# Editing a minibinder against SecB

The target was the preprotein translocase subunit SecB from Bacteroidales.

Target sequence: MQTIPYKIGQIKISQFAIFPDKYINGEEVQIHASFSFGHSVTLDSIRCTAAFSFLQKEELLLTSETQCFFDIAPEGIEQLRKEHEIPVDFLRYMATIVTGTVRGIIHAKTEGTVLNAIILPPINLVNMIEKGMPV

Starting binder: QEDDDEDYKKLYKIFIVAVFPPGESPDNIKVYTPEQKKEYKKELKEIKRILKRAYKKAGLKLPKSDIKALFQ

The predicted pose of the binder on its target:
Amino acid sequence: MQTIPYKIGQIKISQFAIFPDKYINGEEVQIHASFSFGHSVTLDSIRCTAAFSFLQKEELLLTSETQCFFDIAPEGIEQLRKEHEIPVDFLRYMATIVTGTVRGIIHAKTEGTVLNAIILPPINLVNMIEKGMPV
Amino acid sequence: QEDDDEDYKKLYKIFIVAVFPPGESPDNIKVYTPEQKKEYKKELKEIKRILKRAYKKAGLKLPKSDIKALFQ
């Protein structure tokens, strides 16, 4: 449920590296993920940054940090100012979009390596992002 | 010219740890927020140690959005 008009303005890969020689077939992969949200002073842009680290036996297999910038239409800026909050549903939606973007980036960039078998699983963000962001 | 970090306020971060067999959905996801810092302090300290070591061995720096920033 979104009431904020927006478009995706920019996608930026700020870090990406893979270490296929560290991969151990049949072993569990540990994924560490972080999401951070920010907004411009004028509220015309909201950013979601997602960082993923894939490890086996405490060795780094893959790292990705990706930023998505959402351009907020004037009507959306006014709504954010009036409500003093980026709604939780919008934060969840942004994180969902960024996660899907990263899943595609990882799959494409690992093609031809043993790491291509690693797929970023679906992540249920509703239980993980529980409140809106003050503005 | 593309350094948008300077113009952005960082107000909220979450951190997720999950362990998956390849090809399966996560069933054992742990979520850490700023509000939960004291509750999971020991566990998060160990996770931070593991990540720091893994990135150092790889010759990389931890991303800015990583677990350390959660506990400022």

Every structure and every change in binding described here came from a model's prediction, with nothing measured at the bench.

## 1. D66F

We began with D66F, in the binder's second helix, and predicted affinity rose. The aspartate had only grazed target S34, whereas the phenylalanine lay across target H32, A33, S34, A51, F52 and S53. A broad nonpolar ring probably covered these strands better than a short, charged side chain could. This candidate became the baseline.

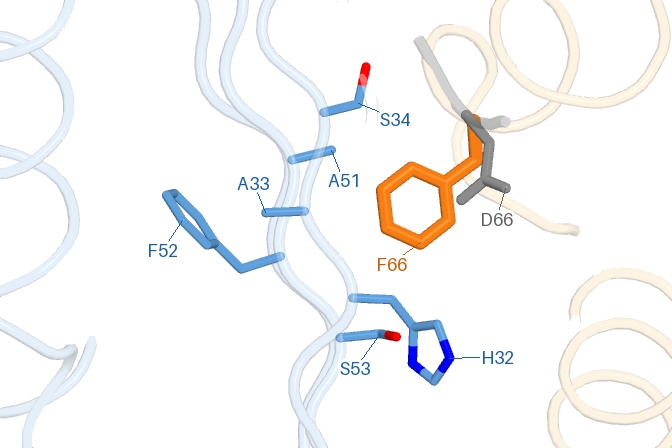
D66F beside target H32, S34, A51 and S53, with the old side chain gray, the new one orange and target residues blue. Each close-up shows one of several predicted models, with close polar atoms joined by dashes; some don't hold up in repeat predictions, and the text doesn't count them.

## 2. P22Q, P63K, S65H

Next came P22Q, P63K and S65H, and predicted affinity fell. Q22 made new hydrogen bonds to target Y23 and V29, and K63 formed a salt bridge with target E65. But position 63 left target A51, and the binder's backbone lost hydrogen bonds to target E65 and Q15. Perhaps those losses outweighed the gains. As with any candidate that brought no improvement, the edits were dropped.

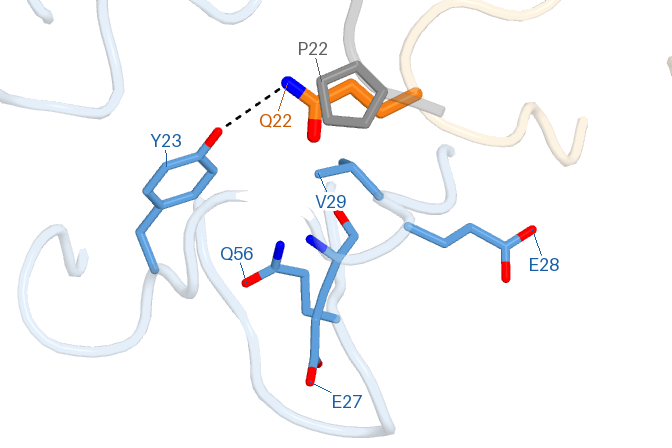
P22Q with target Y23, E27 and V29.

## 3. K10I

K10I, in the loop before the binder's first strand, was predicted to be neutral. The lysine had rested against target H39 and V135, while the isoleucine only skimmed S36, F37, G38 and R47. So the lysine's contacts were apparently dispensable.

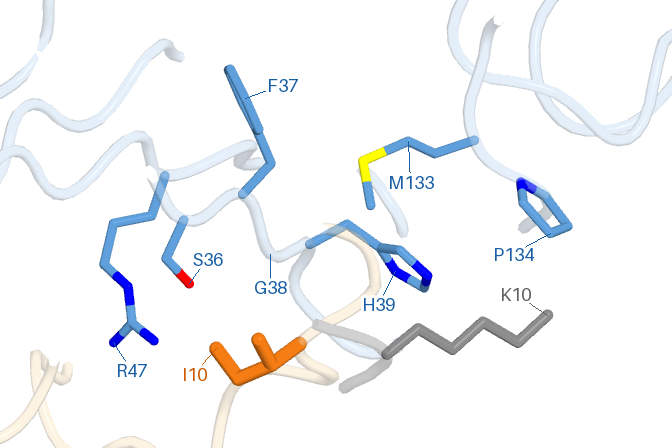
K10I near target F37, G38, H39 and R47.

## 4. A18V, P26S, L60F

With A18V, P26S and L60F, the binder was about as likely to bind, by the model. V18 kept its strand's backbone hydrogen bond to target I31. In the loops, S26 gave up contact with target P121, while F60 added target A17 to F19. These changes may have cancelled, or each may have mattered little.

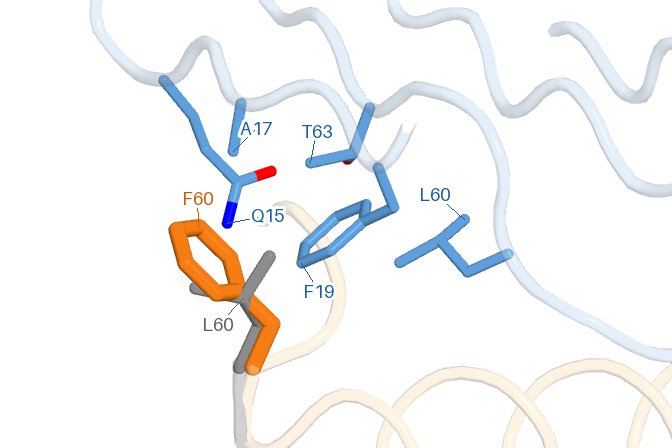
L60F beside target A17 and F19.

## 5. K9S

K9S left predicted affinity essentially unchanged. Serine lost the lysine's contact with target V41 but kept the backbone hydrogen bond to target H39. That suggested this loop position contributed mainly through its backbone.

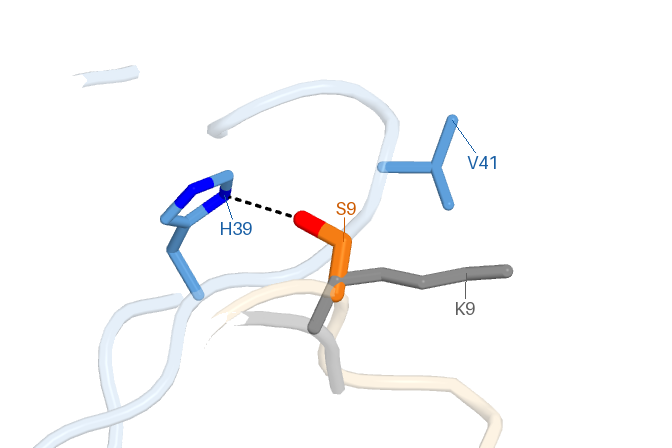
K9S with target H39 and V41.

## 6. L11V, Y55W, A58T

The combination of L11V, Y55W and A58T was predicted to be deleterious. Loop position 11 stayed marginal, and T58, in the first helix, kept the alanine's partners, target F19 and L60. Nearby, W55 still met target S53, L60 and T63, but the tyrosine's hydrogen bond to T63 was gone. That loss was a plausible cause, though it was not tested separately.

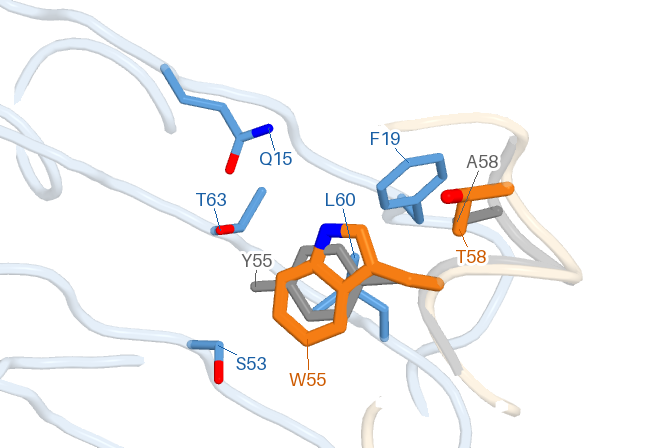
Y55W and A58T with target F19, S53, L60 and T63.

## 7. P22I, A69F

P22I with A69F made the binder more likely to bind, by the model. The loop proline had touched target E27; isoleucine reached Y23, V29 and A117, a greasier patch suited to its branched side chain. F69, in the second helix, found no lasting partner, although binder K64 gained a backbone hydrogen bond to target E65. The credit could not be divided, and both edits entered the baseline.

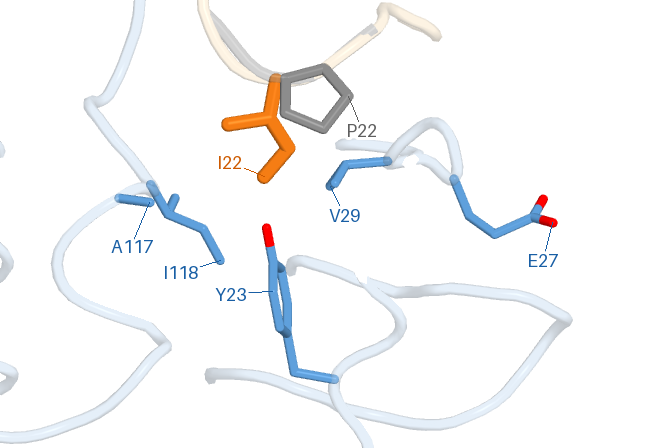
P22I with target Y23, E27, V29 and A117.

## 8. K10V, E35L

For K10V and E35L, predicted affinity held steady. Lysine and valine alike only brushed the target around F37 and G38. In the binder's first helix, leucine lost the glutamate's faint contact with target K131. Neither new nonpolar side chain seemed to have much surface to cover.

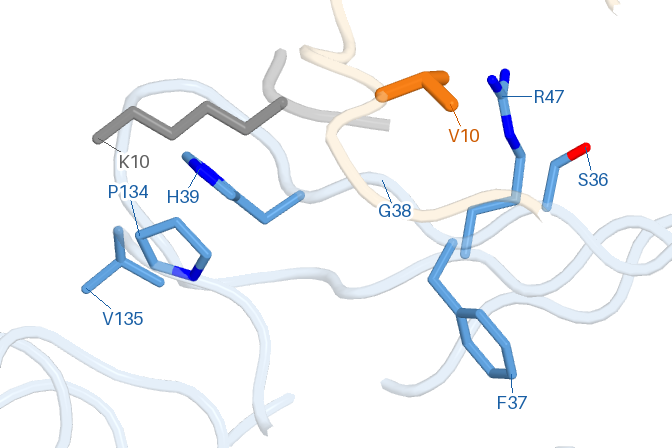
K10V near target S36, F37, G38 and R47.

## 9. Y8F, L11F, P21Y

Then came Y8F, L11F and P21Y, all in loops, and predicted affinity rose. F8 lost the hydrogen bond to target S45 but kept the tyrosine's other contacts and added I46. Position 11 traded target F37 for G38, H39 and M133, and Y21 settled against target E27 and E28, where proline had hardly reached. Wider coverage by aromatic rings may explain the gain, though no edit was isolated. All were carried into the new baseline.

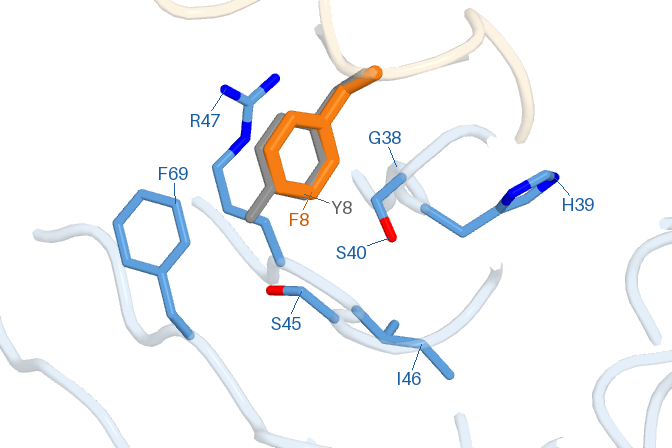
Y8F among target H39, S45, I46, R47 and F69.

## 10. I16F, V17K, F66L

I16F, V17K and F66L together made binding less likely, by the model. On the binder's first strand, F16 added contacts with target A33 and I123, while K17 stayed against target H32. L66 kept only target A51 from the ring's broad footprint. Either that shrinkage or the new charge could have been responsible.

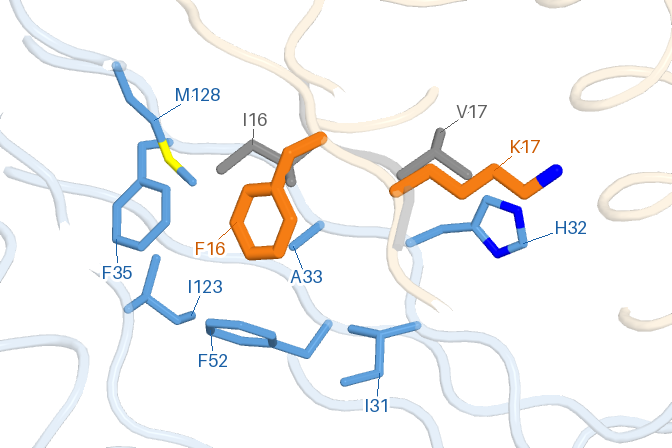
I16F and V17K with target H32, A33, F35, I123 and M128.

## 11. D7Q, F11L, A54D

With D7Q, F11L and A54D, predicted affinity fell sharply. The model could no longer place the binder reliably. In the baseline, D7 had made a backbone hydrogen bond to target V41, F11 had covered G38, H39 and M133, and A54, in the first helix, had sat against target L55. A charge beside that leucine may have been costly, but there were no trustworthy new contacts to check.

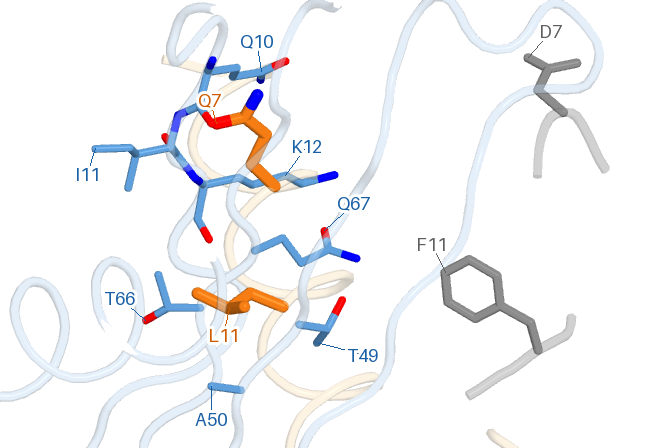
F11L and D7Q, with the variant laid onto the earlier design's pose, and target Q10, I11, K12 and T49.

## 12. L51F, Y55Q, S65A

L51F, Y55Q and S65A were predicted to be strongly deleterious. Again the binder's placement was uncertain. In its helices, L51 had fitted against target H32 and L55, Y55 had hydrogen-bonded to target S53 and T63, and S65 to target E65. Crowding at 51 or losing the hydroxyls at 55 and 65 could each have hurt.

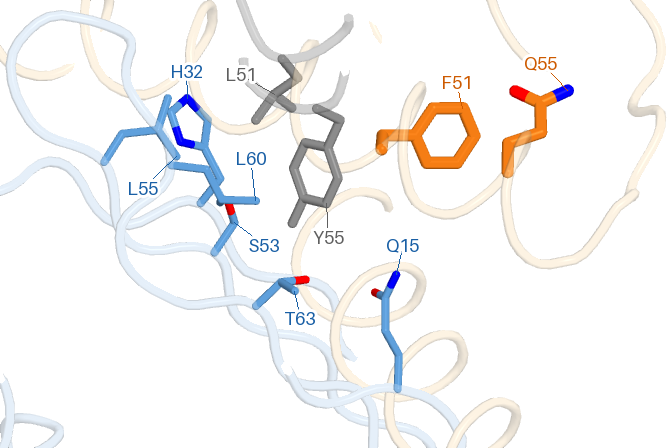
Y55Q and L51F, with the variant laid onto the earlier design's pose, and target H32, S53, L55 and T63.

## 13. L60A, K64E

The model judged L60A with K64E neutral for binding. Alanine nearly lost the leucine's contact with target F19, and E64 kept the backbone hydrogen bond to target E65 despite the reversed charge. Neither original side chain appeared essential.

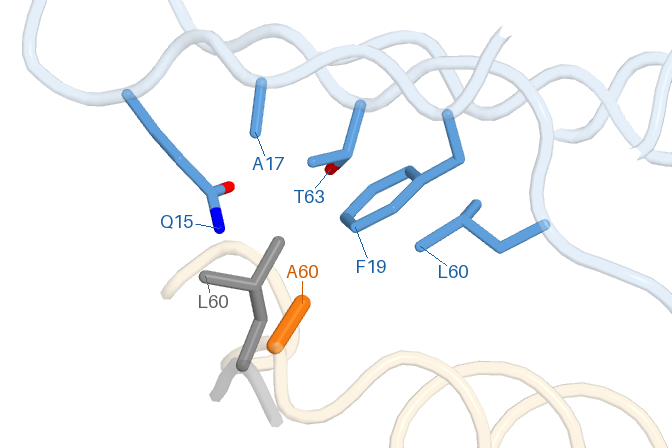
L60A near target F19 and L60.

## 14. I14F, Y21R

I14F and Y21R produced no real change in predicted affinity. F14 kept its strand pairing with target F35 and reached M128 and I129, while binder I29 lost contact with M128. R21 stayed against target E28 and exchanged E27 for a hydrogen bond to the backbone of G26. Contacts seemed to be traded more than added.

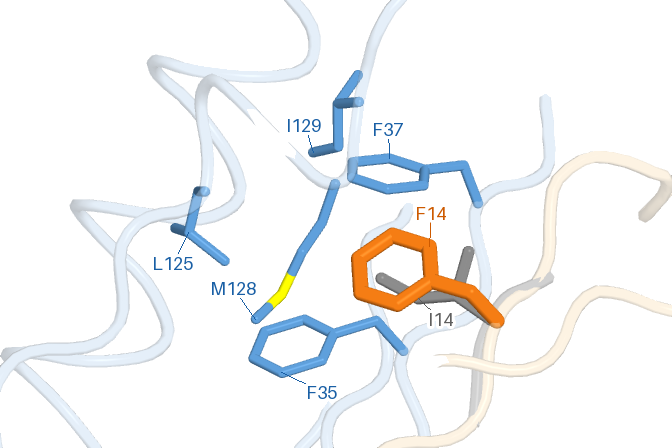
I14F with target F35, M128 and I129.

## 15. F11P

F11P alone lowered predicted affinity. The ring's contacts with target G38, H39 and M133 vanished, and proline held nothing in their place. Neighboring binder Y12 also lost its hydrogen bond to the backbone of target E130. Lost coverage, a constrained loop, or both could account for this.

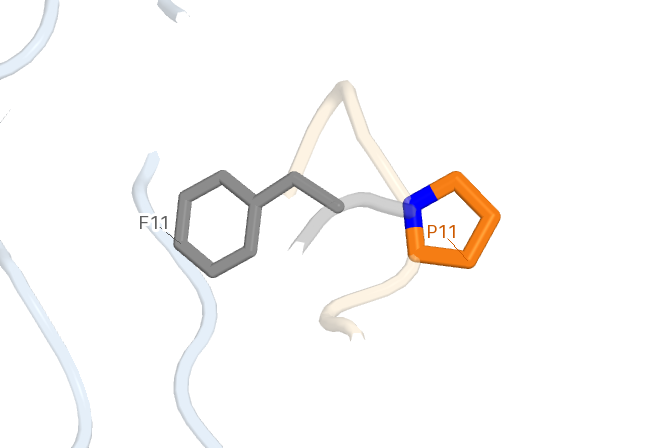
F11P, with the old binder laid onto the new pose and no target residue close enough to be drawn.

## 16. F66R

After F66R, the binder was far less likely to bind, by the model. Arginine touched target A51 and hydrogen-bonded to S53, but abandoned H32, A33 and S34. The binder shifted, losing backbone hydrogen bonds to target H39 and F37. Aspartate and arginine had now both fared worse here than phenylalanine, suggesting a preference for a flat, uncharged side chain.

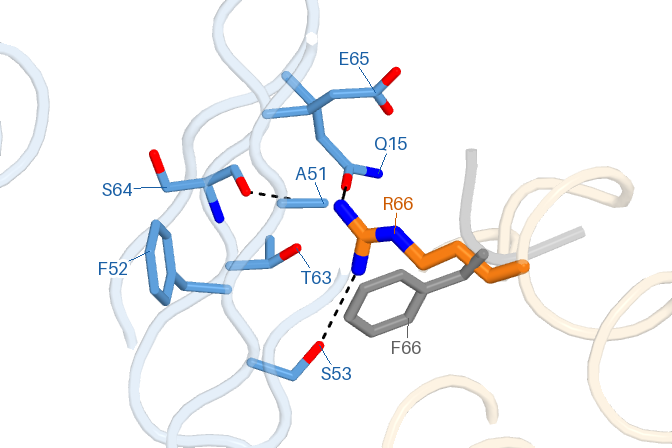
F66R with target A51, S53 and E65.

## 17. V17K

V17K on its own made predicted affinity fall steeply. Lysine still touched target H32, but binder I14, F15 and I29 lost contacts with target F35, S34 and M128, respectively. Valine favors strands, and a long, charged replacement may have unsettled this one. The edit could therefore have hurt candidate 10, although that combination fell less, which the contacts did not explain.

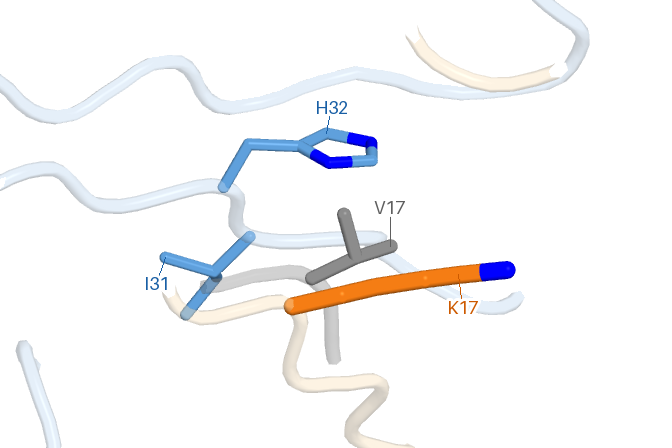
V17K beside target I31 and H32.

## 18. F8W, Y12P

F8W with Y12P was predicted to be deleterious. W8 kept the phenylalanine's partners. P12, however, lost the tyrosine's contacts with target L91, I129, K131 and M133, along with its hydrogen bonds to F37 and E130, and the binder shifted. Proline has no backbone NH to donate, making it the likelier cause, though the edits were not separated.

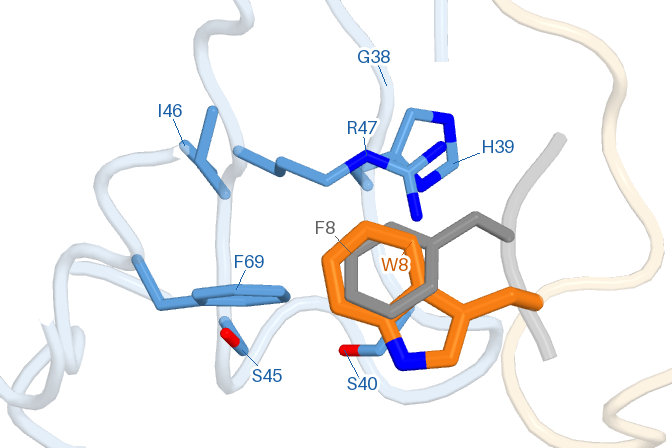
F8W among target H39, S45, R47 and F69.

## The final design and what SecB wants

The best design was candidate 9, carrying Y8F, L11F, P21Y, P22I, D66F and A69F. Its interface was confidently modelled, and its predicted affinity was far above that of the start.

Final binder: QEDDDEDFKKFYKIFIVAVFYIGESPDNIKVYTPEQKKEYKKELKEIKRILKRAYKKAGLKLPKSFIKFLFQ

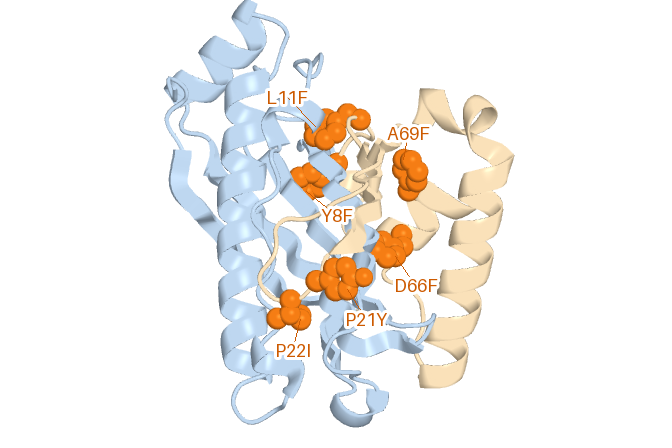
The whole final complex, with the target pale blue, the binder pale orange and side chains that differ from the start as orange spheres.

The predictions favored a binder that paired its backbone with the target's from V29 to V41, through binder positions 7, 9, 12, 14, 16, 18 and 20. The clearest side-chain preferences were phenylalanine at 66, over the target's strands, and valine at 17, beside target H32. They also favored phenylalanine over proline at 11.

Combined edits gave more tentative support to an aromatic ring at 8, tyrosines at 12 and 55, a branched nonpolar residue at 22, and keeping L51, A54 and S65. Positions 9, 10, 21, 60 and 64 tolerated the substitutions in the neutral candidates.

What the predictions disfavored was charge at 66, lysine at 17, proline at 11 and probably 12, and possibly charge at 54. They pointed toward keeping the backbone pairing intact and placing nonpolar side chains where the target offered a surface to cover.